The target is a DUF86 domain-containing protein from Archaeoglobales.

Target sequence: MRESIKLYQHSERLKSEIMIGVRLVKALESLRDEEFDGGSKIVSEFFSALNVEVGIAYNSTKDERFREVYEIFSDVDPVEIDSTMEKLRRAMIIIANCALDAYEDLQRAGLFK

Starting antibody Fv, numbered sequentially along each chain: VH: QVQLVETGGGLVQPGGSLRLSCEASEITLSDHAMTWVRQAPGKGLEWVSLIRRRGSIHLSDSLKGRFTVSRDNSKNTMNLEMNSLRAGDTAVYYCARTNPLLMDGMDVWGQGTTVTVSS VL: AIQLTQSPSSLSASVGDRVTITCQATHDVLSELNWYQQKPGKAPKLLIYDFSKLHTGVPSRFSGSGFGTTFTFTISSLQPEDIATYFCHQAWSFPNIFGPGTKVEIK

Computed backbone of the complex, before any changes:
């Protein structure tokens, strides 16, 4: 299995999963009272699952940028909407750079024209 | 029907101060994210600030130190305090409800209040 | 900070024409792009959110497409009441920048 292919696949998948997180947090912001409390528990489970996927990406690629993202998501409290959104933005920047590096490596290897 | 009304605009000299207010009817402002947007004569829209439902505030970097955003829940108003005004602050100032389910789209707008800074 | 451009800056078209406006971002804004209509002397009005979704009460002749850095706004059959300036708006990161606007006129 080629290392650049793994990096590309994990990075593109994580970009999509982070976008799902953004939508969930925006939906949570619109809820009130008991619905907000229930929603925050569901969104917490999403972040737990997301961070498992980040851990898998780290174990598969050994790219330290996935360890950095894992730490960003390790202490998410979805009740803190602005902090959670900032964590999502920071993580997306890191993951987009991973995807770009993998794309350029594959392009140099002749896999993209 | 949900309505937003801006007040407090007027003519002011450079270096002066103004306080704008946005009053809402049919909604409770503290239940919503709210945005100030300004438009200079003949120009495009410029984002000024956002106050989140839970109270955090984002303000344009160029306006920090001169402008302050606050919310008065007892009067159901959002306020924009503007100090050290310059000619470049001349604009129509709008308040708008910001809806996270609409990707922070501004789905309700006031009619605007005009601020003129004239030397 | 993210910058937005719009093209064209203005256009003139006949009633019934298809009108297309492009918004370009300097950085990826994902799907977080909205479109507003502003008629002369009026406040802006939200038409499209989440790059392609019509806001309630917006006629179906309006549509949006794109993703990431390039977005397109289309009026399938221009009507006289569509004379306005149209703005794109990114909501991915602060500051929430607006595009410079596209003025649409009937010839």
């Amino acid at each position: 299995m080629r290392e650049s292919i793994k990096l590309y696949q994990h990075s593109e998948r994580l970009k999509s999963e982070i976008m799902i997180g953004v939508r969930l947090v925006k939906a949570l912001e619109s809820l009130r009272d008991e619905e907000f409390d229930g929603g925050s528990k569901i969104v917490s489970e999403f972040f737990s699952a997301l961070n498992v996927e980040v851990g898998i990406a780290y174990n598969s690629t050994k790219d330290e940028r996935f360890r950095e993202v894992y730490e960003i998501f390790s202490d998410v409290d979805p009740v803190e909407i602005d902090s959670t959104m900032e964590k999502l933005r920071r993580a997306m920047i890191i993951i987009a750079n991973c995807a770009l590096d993998a794309y350029e490596d594959l392009q140099r290897a002749g896999l993209f024209k | 029907q949900v309505q937003l009304v801006e007040t407090g605009g007027g003519l002011v000299q450079p270096g002066g101060s103004l306080r704008l207010s946005c009053e809402a009817s049919e909604i409770t402002l503290s239940d919503h994210a709210m945005t100030w947007v300004r438009q200079a004569p003949g120009k495009g829209l410029e984002w000024v600030s956002l106050i989140r439902r839970r109270g955090s505030i984002h303000l344009s970097d160029s306006l920090k130190g001169r402008f302050t955003v606050s919310r008065d829940n007892s009067k159901n108003t959002m306020n924009l305090e503007m100090n050290s005004l310059r000619a470049g602050d001349t604009a129509v100032y709008y308040c708008a409800r910001t809806n996270p389910l609409l990707m922070d789209g501004m789905d309700v707008w006031g009619q605007g209040t005009t601020v003129t800074v004239s030397s | 900070a993210i910058q937005l451009t719009q093209s064209p800056s203005s256009l003139s078209a006949s009633v019934g024409d298809r009108v297309t406006i492009t918004c370009q971002a300097t950085h990826d804004v994902l799907s977080e792009l909205n479109w507003y209509q502003q008629k002369p002397g009026k406040a802006p009005k939200l038409l499209i959110y989440d790059f392609s979704k019509l806001h309630t009460g917006v006629p179906s002749r309006f549509s949006g497409s794109g993703f990431g850095t390039t977005f397109t706004f289309t009026i399938s059959s221009l009507q006289p009441e569509d004379i306005a300036t149209y703005f794109c708006h990114q909501a991915w990161s602060f500051p929430n920048i607006f595009g410079p606007g596209t003025k649409v006129e009937i010839k």

All structures and binding effects here are model predictions, and experiments might show otherwise.

Modeling suggests that, with VH Ser56Leu/VL Leu30Phe, the binder retains about the same affinity. In CDR-H2, leucine trades a hydrogen bond to target Asp82 for packing, and VH Arg52 loses its salt bridge to that aspartate. In CDR-L1, the larger phenylalanine reaches target Met19 as well as Met92. Gains and losses may cancel, and the starting design remains the reference.

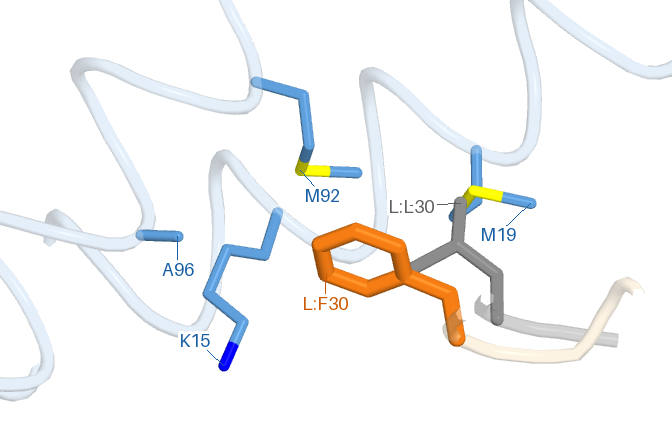
VL Leu30Phe near target Met19 and Met92, with the old side chain gray, the new one orange and target residues blue. Here and below, any dashes link polar atoms that lie close in one sampled model; a bond that most other predictions lack is treated as absent in the text.

The prediction for VH Ser56Glu alone is reduced affinity. A hydrogen-bond donor to target Asp82 gives way to a like charge. Repulsion is plausible, but the candidate has no reliable modeled pose in which to check it.

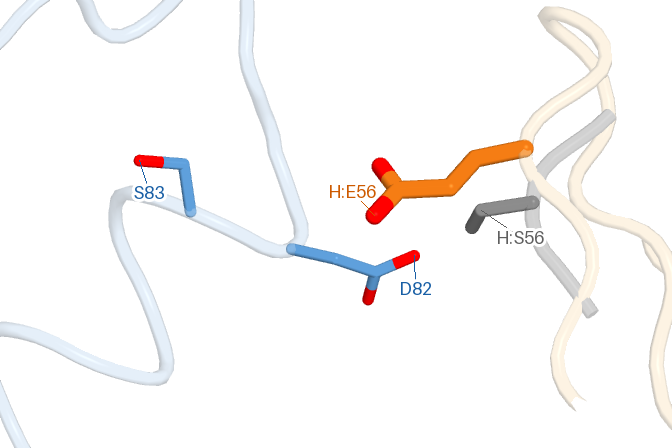
VH Ser56Glu with target Asp82 and Ser83.

The next change is VL Glu32Arg, and the expected consequence is impaired binding. This CDR-L1 glutamate forms a salt bridge with target Lys26, so reversing its charge probably turns attraction into repulsion. The new contacts are uncertain because the complex cannot be modeled with confidence.

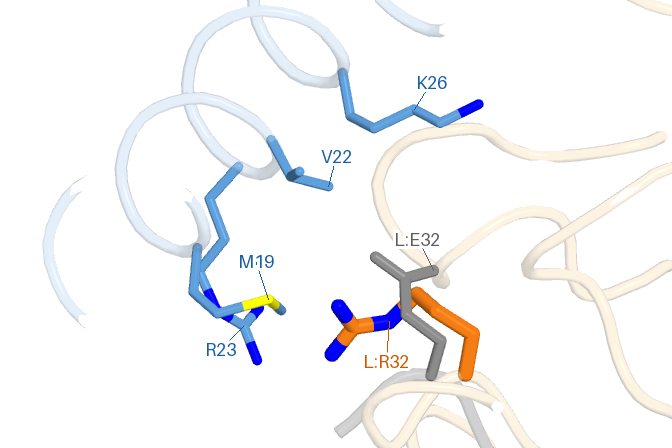
VL Glu32Arg with target Val22, Arg23 and Lys26.

VL Ala91Asp is predicted to be unfavorable for binding. The CDR-L3 alanine has no stable contact with the target, and the candidate yields no dependable pose. A charge here might disturb the loop, but the contacts offer no explanation.

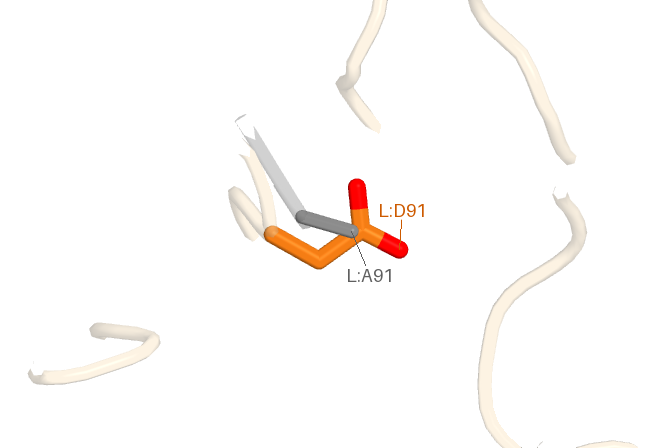
VL Ala91Asp, with no target residue close enough to show.

Should the binder carry VL Asn96Gln, its affinity is expected to rise. Neither amide makes steady contact with the target from CDR-L3, so the effect is probably indirect. Nearby VL Phe94 now packs against target Arg89, although VH Pro100 and VH Asp104 lose their contacts with target Lys26. This candidate becomes the reference.

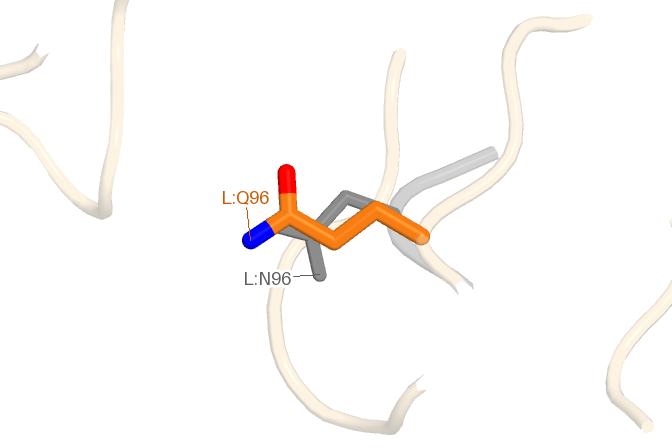
VL Asn96Gln, with no target residue within drawing range.

Modeling suggests that VH Leu101Asp costs the binder affinity. The CDR-H3 leucine lies against target Ala27 and Ser30, whereas aspartate offers only a hydrogen bond to Ser30. That bond apparently cannot repay the lost nonpolar contact.

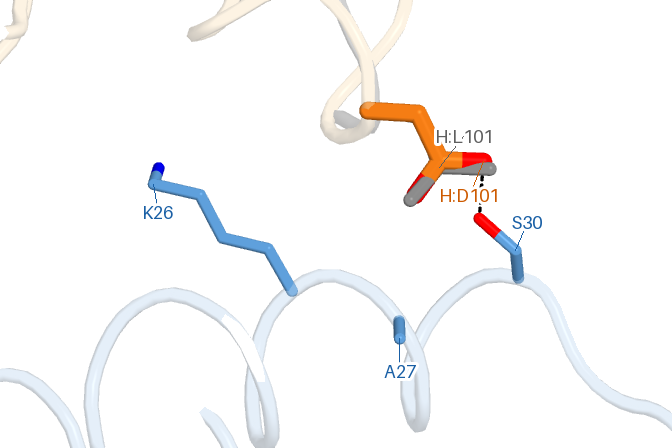
VH Leu101Asp with target Lys26, Ala27 and Ser30.

For VH Leu101Met/VL Asp50Gln, the prediction is sharply reduced affinity. Methionine keeps the contact with target Ala27 but not Ser30. In CDR-L2, neutral glutamine hardly reaches target Arg23, where aspartate forms a salt bridge. Either loss could matter, and the pairing does not separate them.

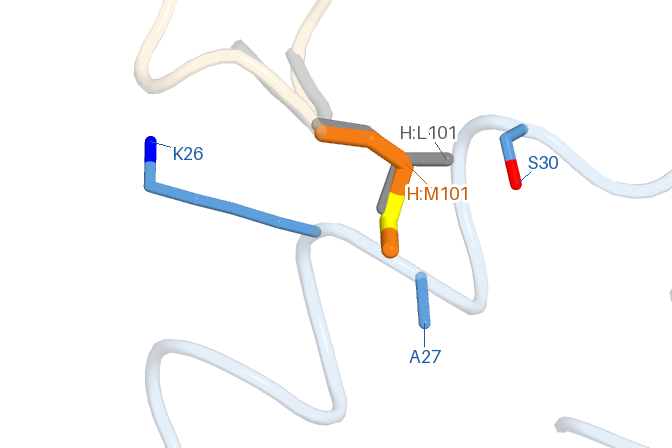
VH Leu101Met with target Lys26, Ala27 and Ser30.

The binder is next changed by VH Pro100Leu, with severe impairment predicted. Both residues pack against target Glu29, and VH Asp104 even recovers its salt bridge with target Lys26. However, VL Trp92 loses its backbone hydrogen bond to target Arg89, and VL Phe94 loses its packing there. Proline's rigid ring may shape CDR-H3 in a way that seats both chains.

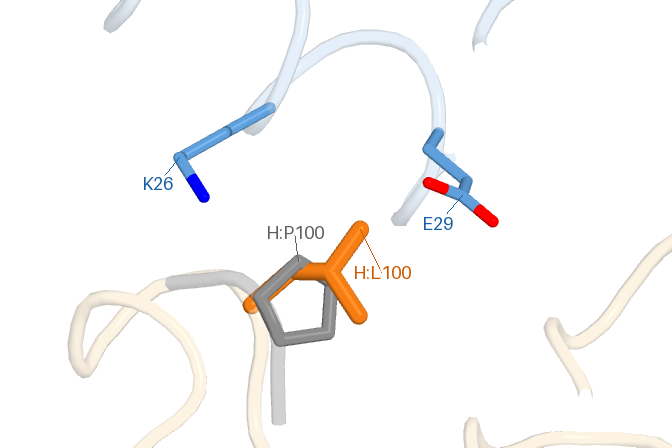
VH Pro100Leu with target Lys26 and Glu29.

VL Glu32Met is computed to be favorable for binding. Methionine gives up the salt bridge to target Lys26 and packs against that residue instead, as suits lysine's long aliphatic stem. VH Asp104 takes over the salt bridge, so the charge still has a partner. This may explain why a neutral side chain helps where a positive one does not. The replacement joins VL Asn96Gln in the reference.

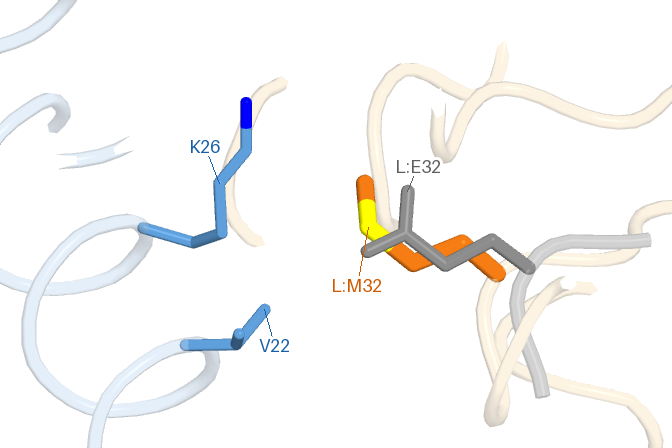
VL Glu32Met with target Val22 and Lys26.

Should this reference carry VH Ser56Glu, its predicted affinity falls steeply. Glutamate packs against target Asp82, bringing two negative charges together. The serine's hydrogen bond to Asp82 disappears, as does one from VH His58, and these changes together probably account for the fall.

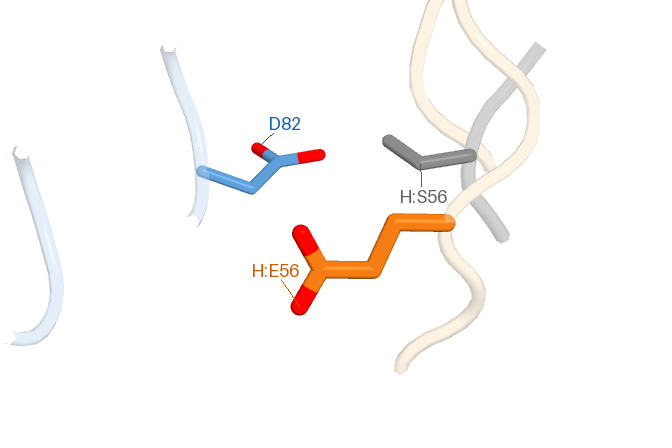
VH Ser56Glu with target Asp82.

Modeling suggests that, with VL Asp50Val/VL Ser93Ile, the binder loses affinity. Valine only grazes target Arg23, so the salt bridge is gone, along with the hydrogen bond from VL Ser31 to that arginine. In CDR-L3, isoleucine loses serine's marginal contact with target Arg89. The loss around Arg23 seems the likelier cause, though neither replacement is tested alone.

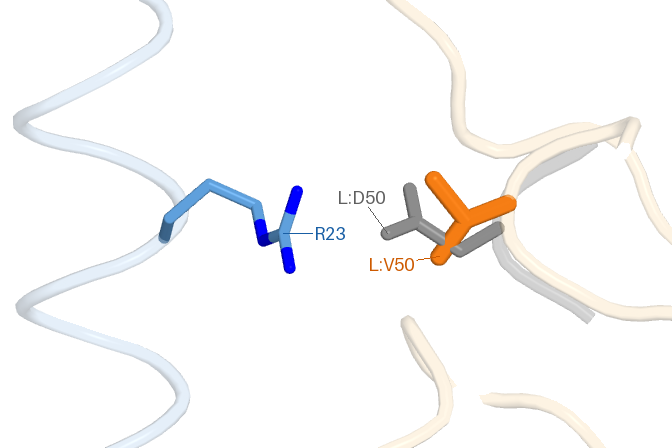
VL Asp50Val with target Arg23.

The prediction for VH Ser56Leu/VH Leu101Gly is greatly reduced affinity. Glycine has no side chain to cover target Ala27 and Ser30, while leucine at VH position 56 again exchanges the hydrogen bond to target Asp82 for packing. Salt bridges from VH Arg52 to Asp82 and from VH Asp31 to target Arg32 also vanish. Every candidate lacking VH Leu101 so far fares worse, which suggests that its packing matters.

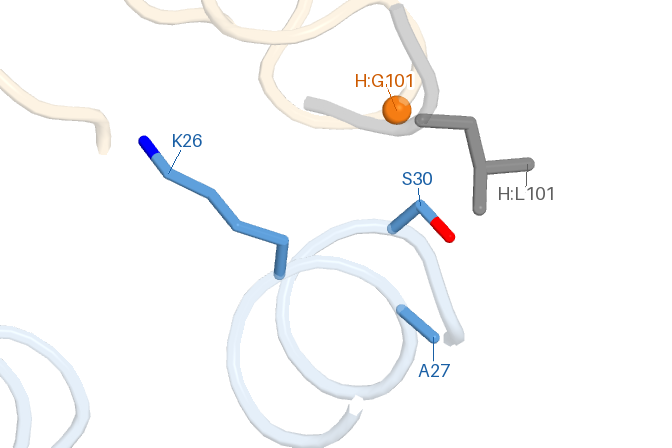
VH Leu101Gly with target Lys26, Ala27 and Ser30.

The next change is VH Ala33Val, and the expected consequence is enhanced binding. Alanine in CDR-H1 makes no lasting target contact, but valine's two extra methyl groups let it pack against target Glu29, probably filling a small gap. VH Arg52 shifts its packing from Glu29 to target Ile81 and Asp82. The reference now includes this valine.

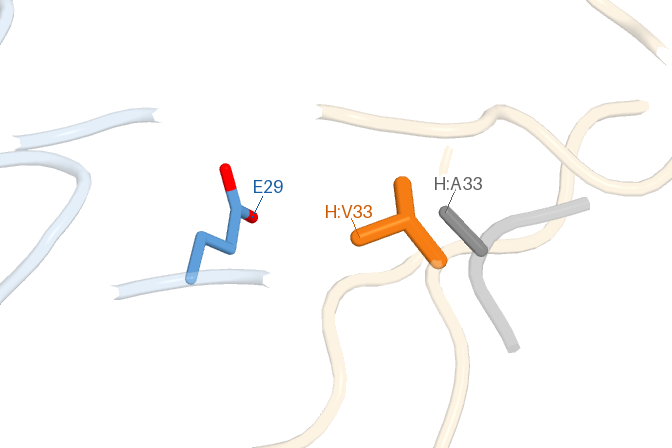
VH Ala33Val with target Glu29.

VH His32Tyr is predicted to be roughly neutral for binding. Neither ring engages the target steadily from this CDR-H1 position, and no other contacts change. The reference keeps its histidine.

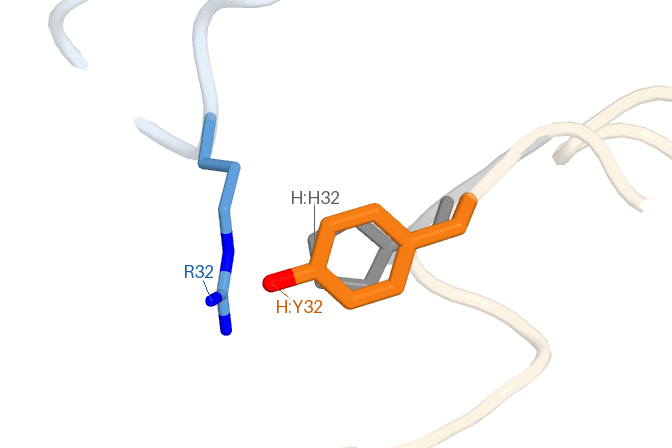
VH His32Tyr with target Arg32.

Should the binder carry VH Pro100Asp, its affinity is expected to drop markedly. Aspartate preserves the packing against target Lys26 and Glu29 but places a negative charge beside the glutamate. Repulsion may contribute, although uncharged leucine also does badly here, so loss of the proline ring is the more general explanation.

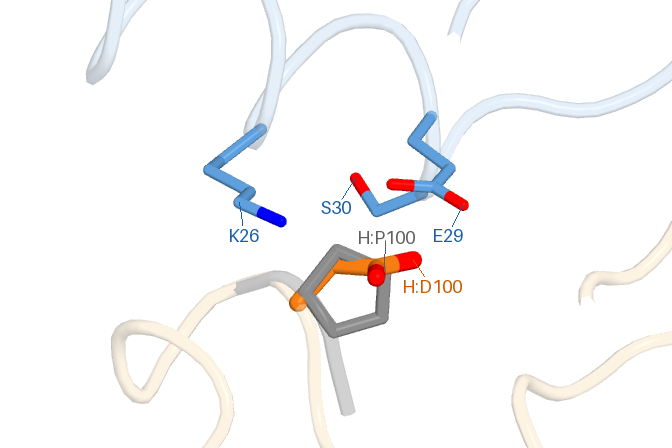
VH Pro100Asp with target Lys26, Glu29 and Ser30.

Modeling suggests that, with VH Ser56Glu/VL Leu30Phe, the binder gains affinity. Phenylalanine contacts target Met19 and Met92, as leucine does in this reference, and its broad ring may fit the methionines better. Glutamate trades the hydrogen bond to target Asp82 for packing and sits near the like charge of target Glu80. The contacts do not readily explain the gain. Glutamate alone is unfavorable in earlier references, but phenylalanine is never tested alone and the background has changed, so neither can take the credit. Both enter the reference.

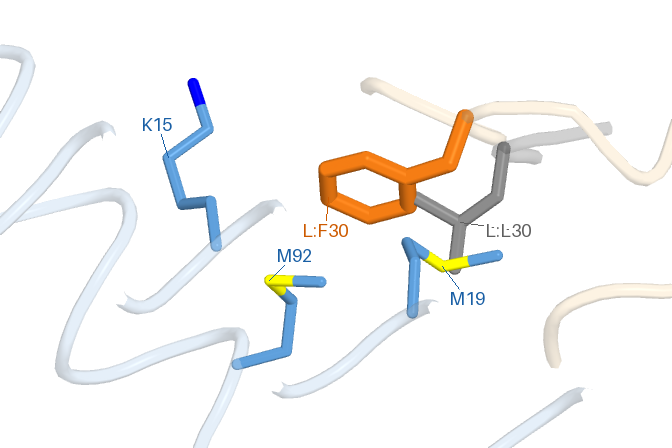
VL Leu30Phe with target Lys15, Met19 and Met92.

For VH His58Arg/VH Pro100Asn, the prediction is reduced affinity. In CDR-H2, arginine replaces histidine's hydrogen bond and packing at target Asp82 with salt bridges to Asp82 and Glu86, but it also approaches the positive target Arg89. Asparagine keeps the packing on target Lys26 and hydrogen-bonds to target Glu29. Meanwhile, VH Val33 loses contact with Glu29, and VH Leu101 with target Ser30. The result fits a need for proline, though the arginine may share responsibility.

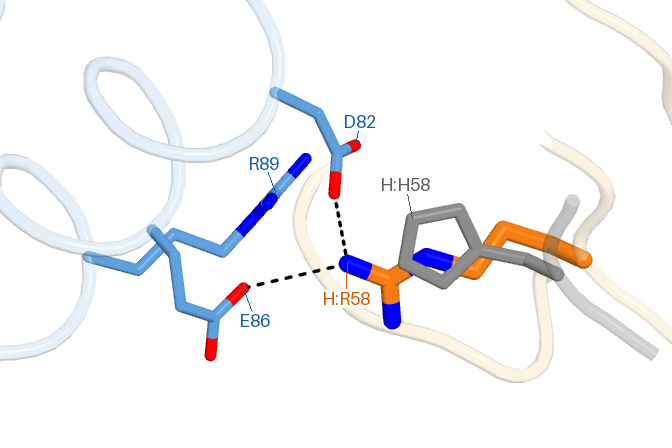
VH His58Arg with target Asp82, Glu86 and Arg89.

The best design overall is therefore the standing reference, VH Ala33Val/VH Ser56Glu/VL Leu30Phe/VL Glu32Met/VL Asn96Gln. It has a confidently modeled interface and is predicted to bind far better than the starting Fv.

Final sequence: VH: QVQLVETGGGLVQPGGSLRLSCEASEITLSDHVMTWVRQAPGKGLEWVSLIRRRGEIHLSDSLKGRFTVSRDNSKNTMNLEMNSLRAGDTAVYYCARTNPLLMDGMDVWGQGTTVTVSS VL: AIQLTQSPSSLSASVGDRVTITCQATHDVFSMLNWYQQKPGKAPKLLIYDFSKLHTGVPSRFSGSGFGTTFTFTISSLQPEDIATYFCHQAWSFPQIFGPGTKVEIK

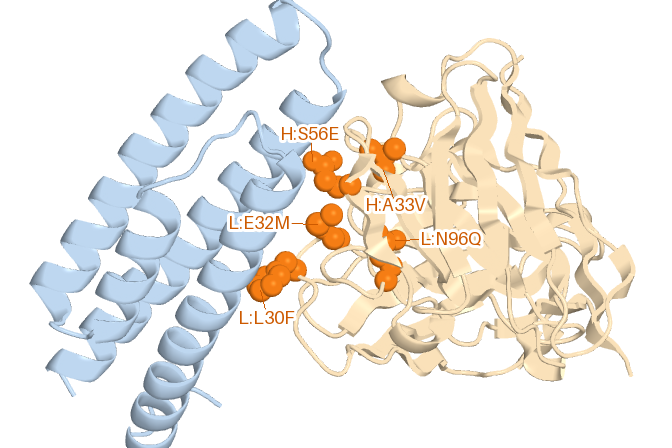
The final complex, with the target pale blue, the binder pale orange and side chains that differ from the start as orange spheres.

Against this target, the predictions favor nonpolar packing on the helices, supported by well-placed charges. VL Phe30, Trp92 and Phe94 together present aromatic surfaces to target Met19, Val22, Arg89 and Met92. VH Pro100 and a small branched residue at VH position 33 pack around target Glu29, while VH Leu101 covers target Ala27 and Ser30. Acidic side chains at VL position 50 and VH positions 104 and 31 pair with target Arg23, Lys26 and Arg32, respectively. VH Arg52 and Arg54 meet the target's acidic Glu29, Asp82 and Glu80, and VH His58 hydrogen-bonds to Asp82.

The predictions also favor glutamine at VL position 96 and methionine at VL position 32, although neither holds a steady target contact in the final model. They argue against replacing VH Pro100, VH Leu101 or VL Asp50, against arginine at VL position 32, and against aspartate at VL position 91. Glutamate at VH position 56 calls for caution, since it is favored only in a design that also carries VL Phe30 and VH Val33.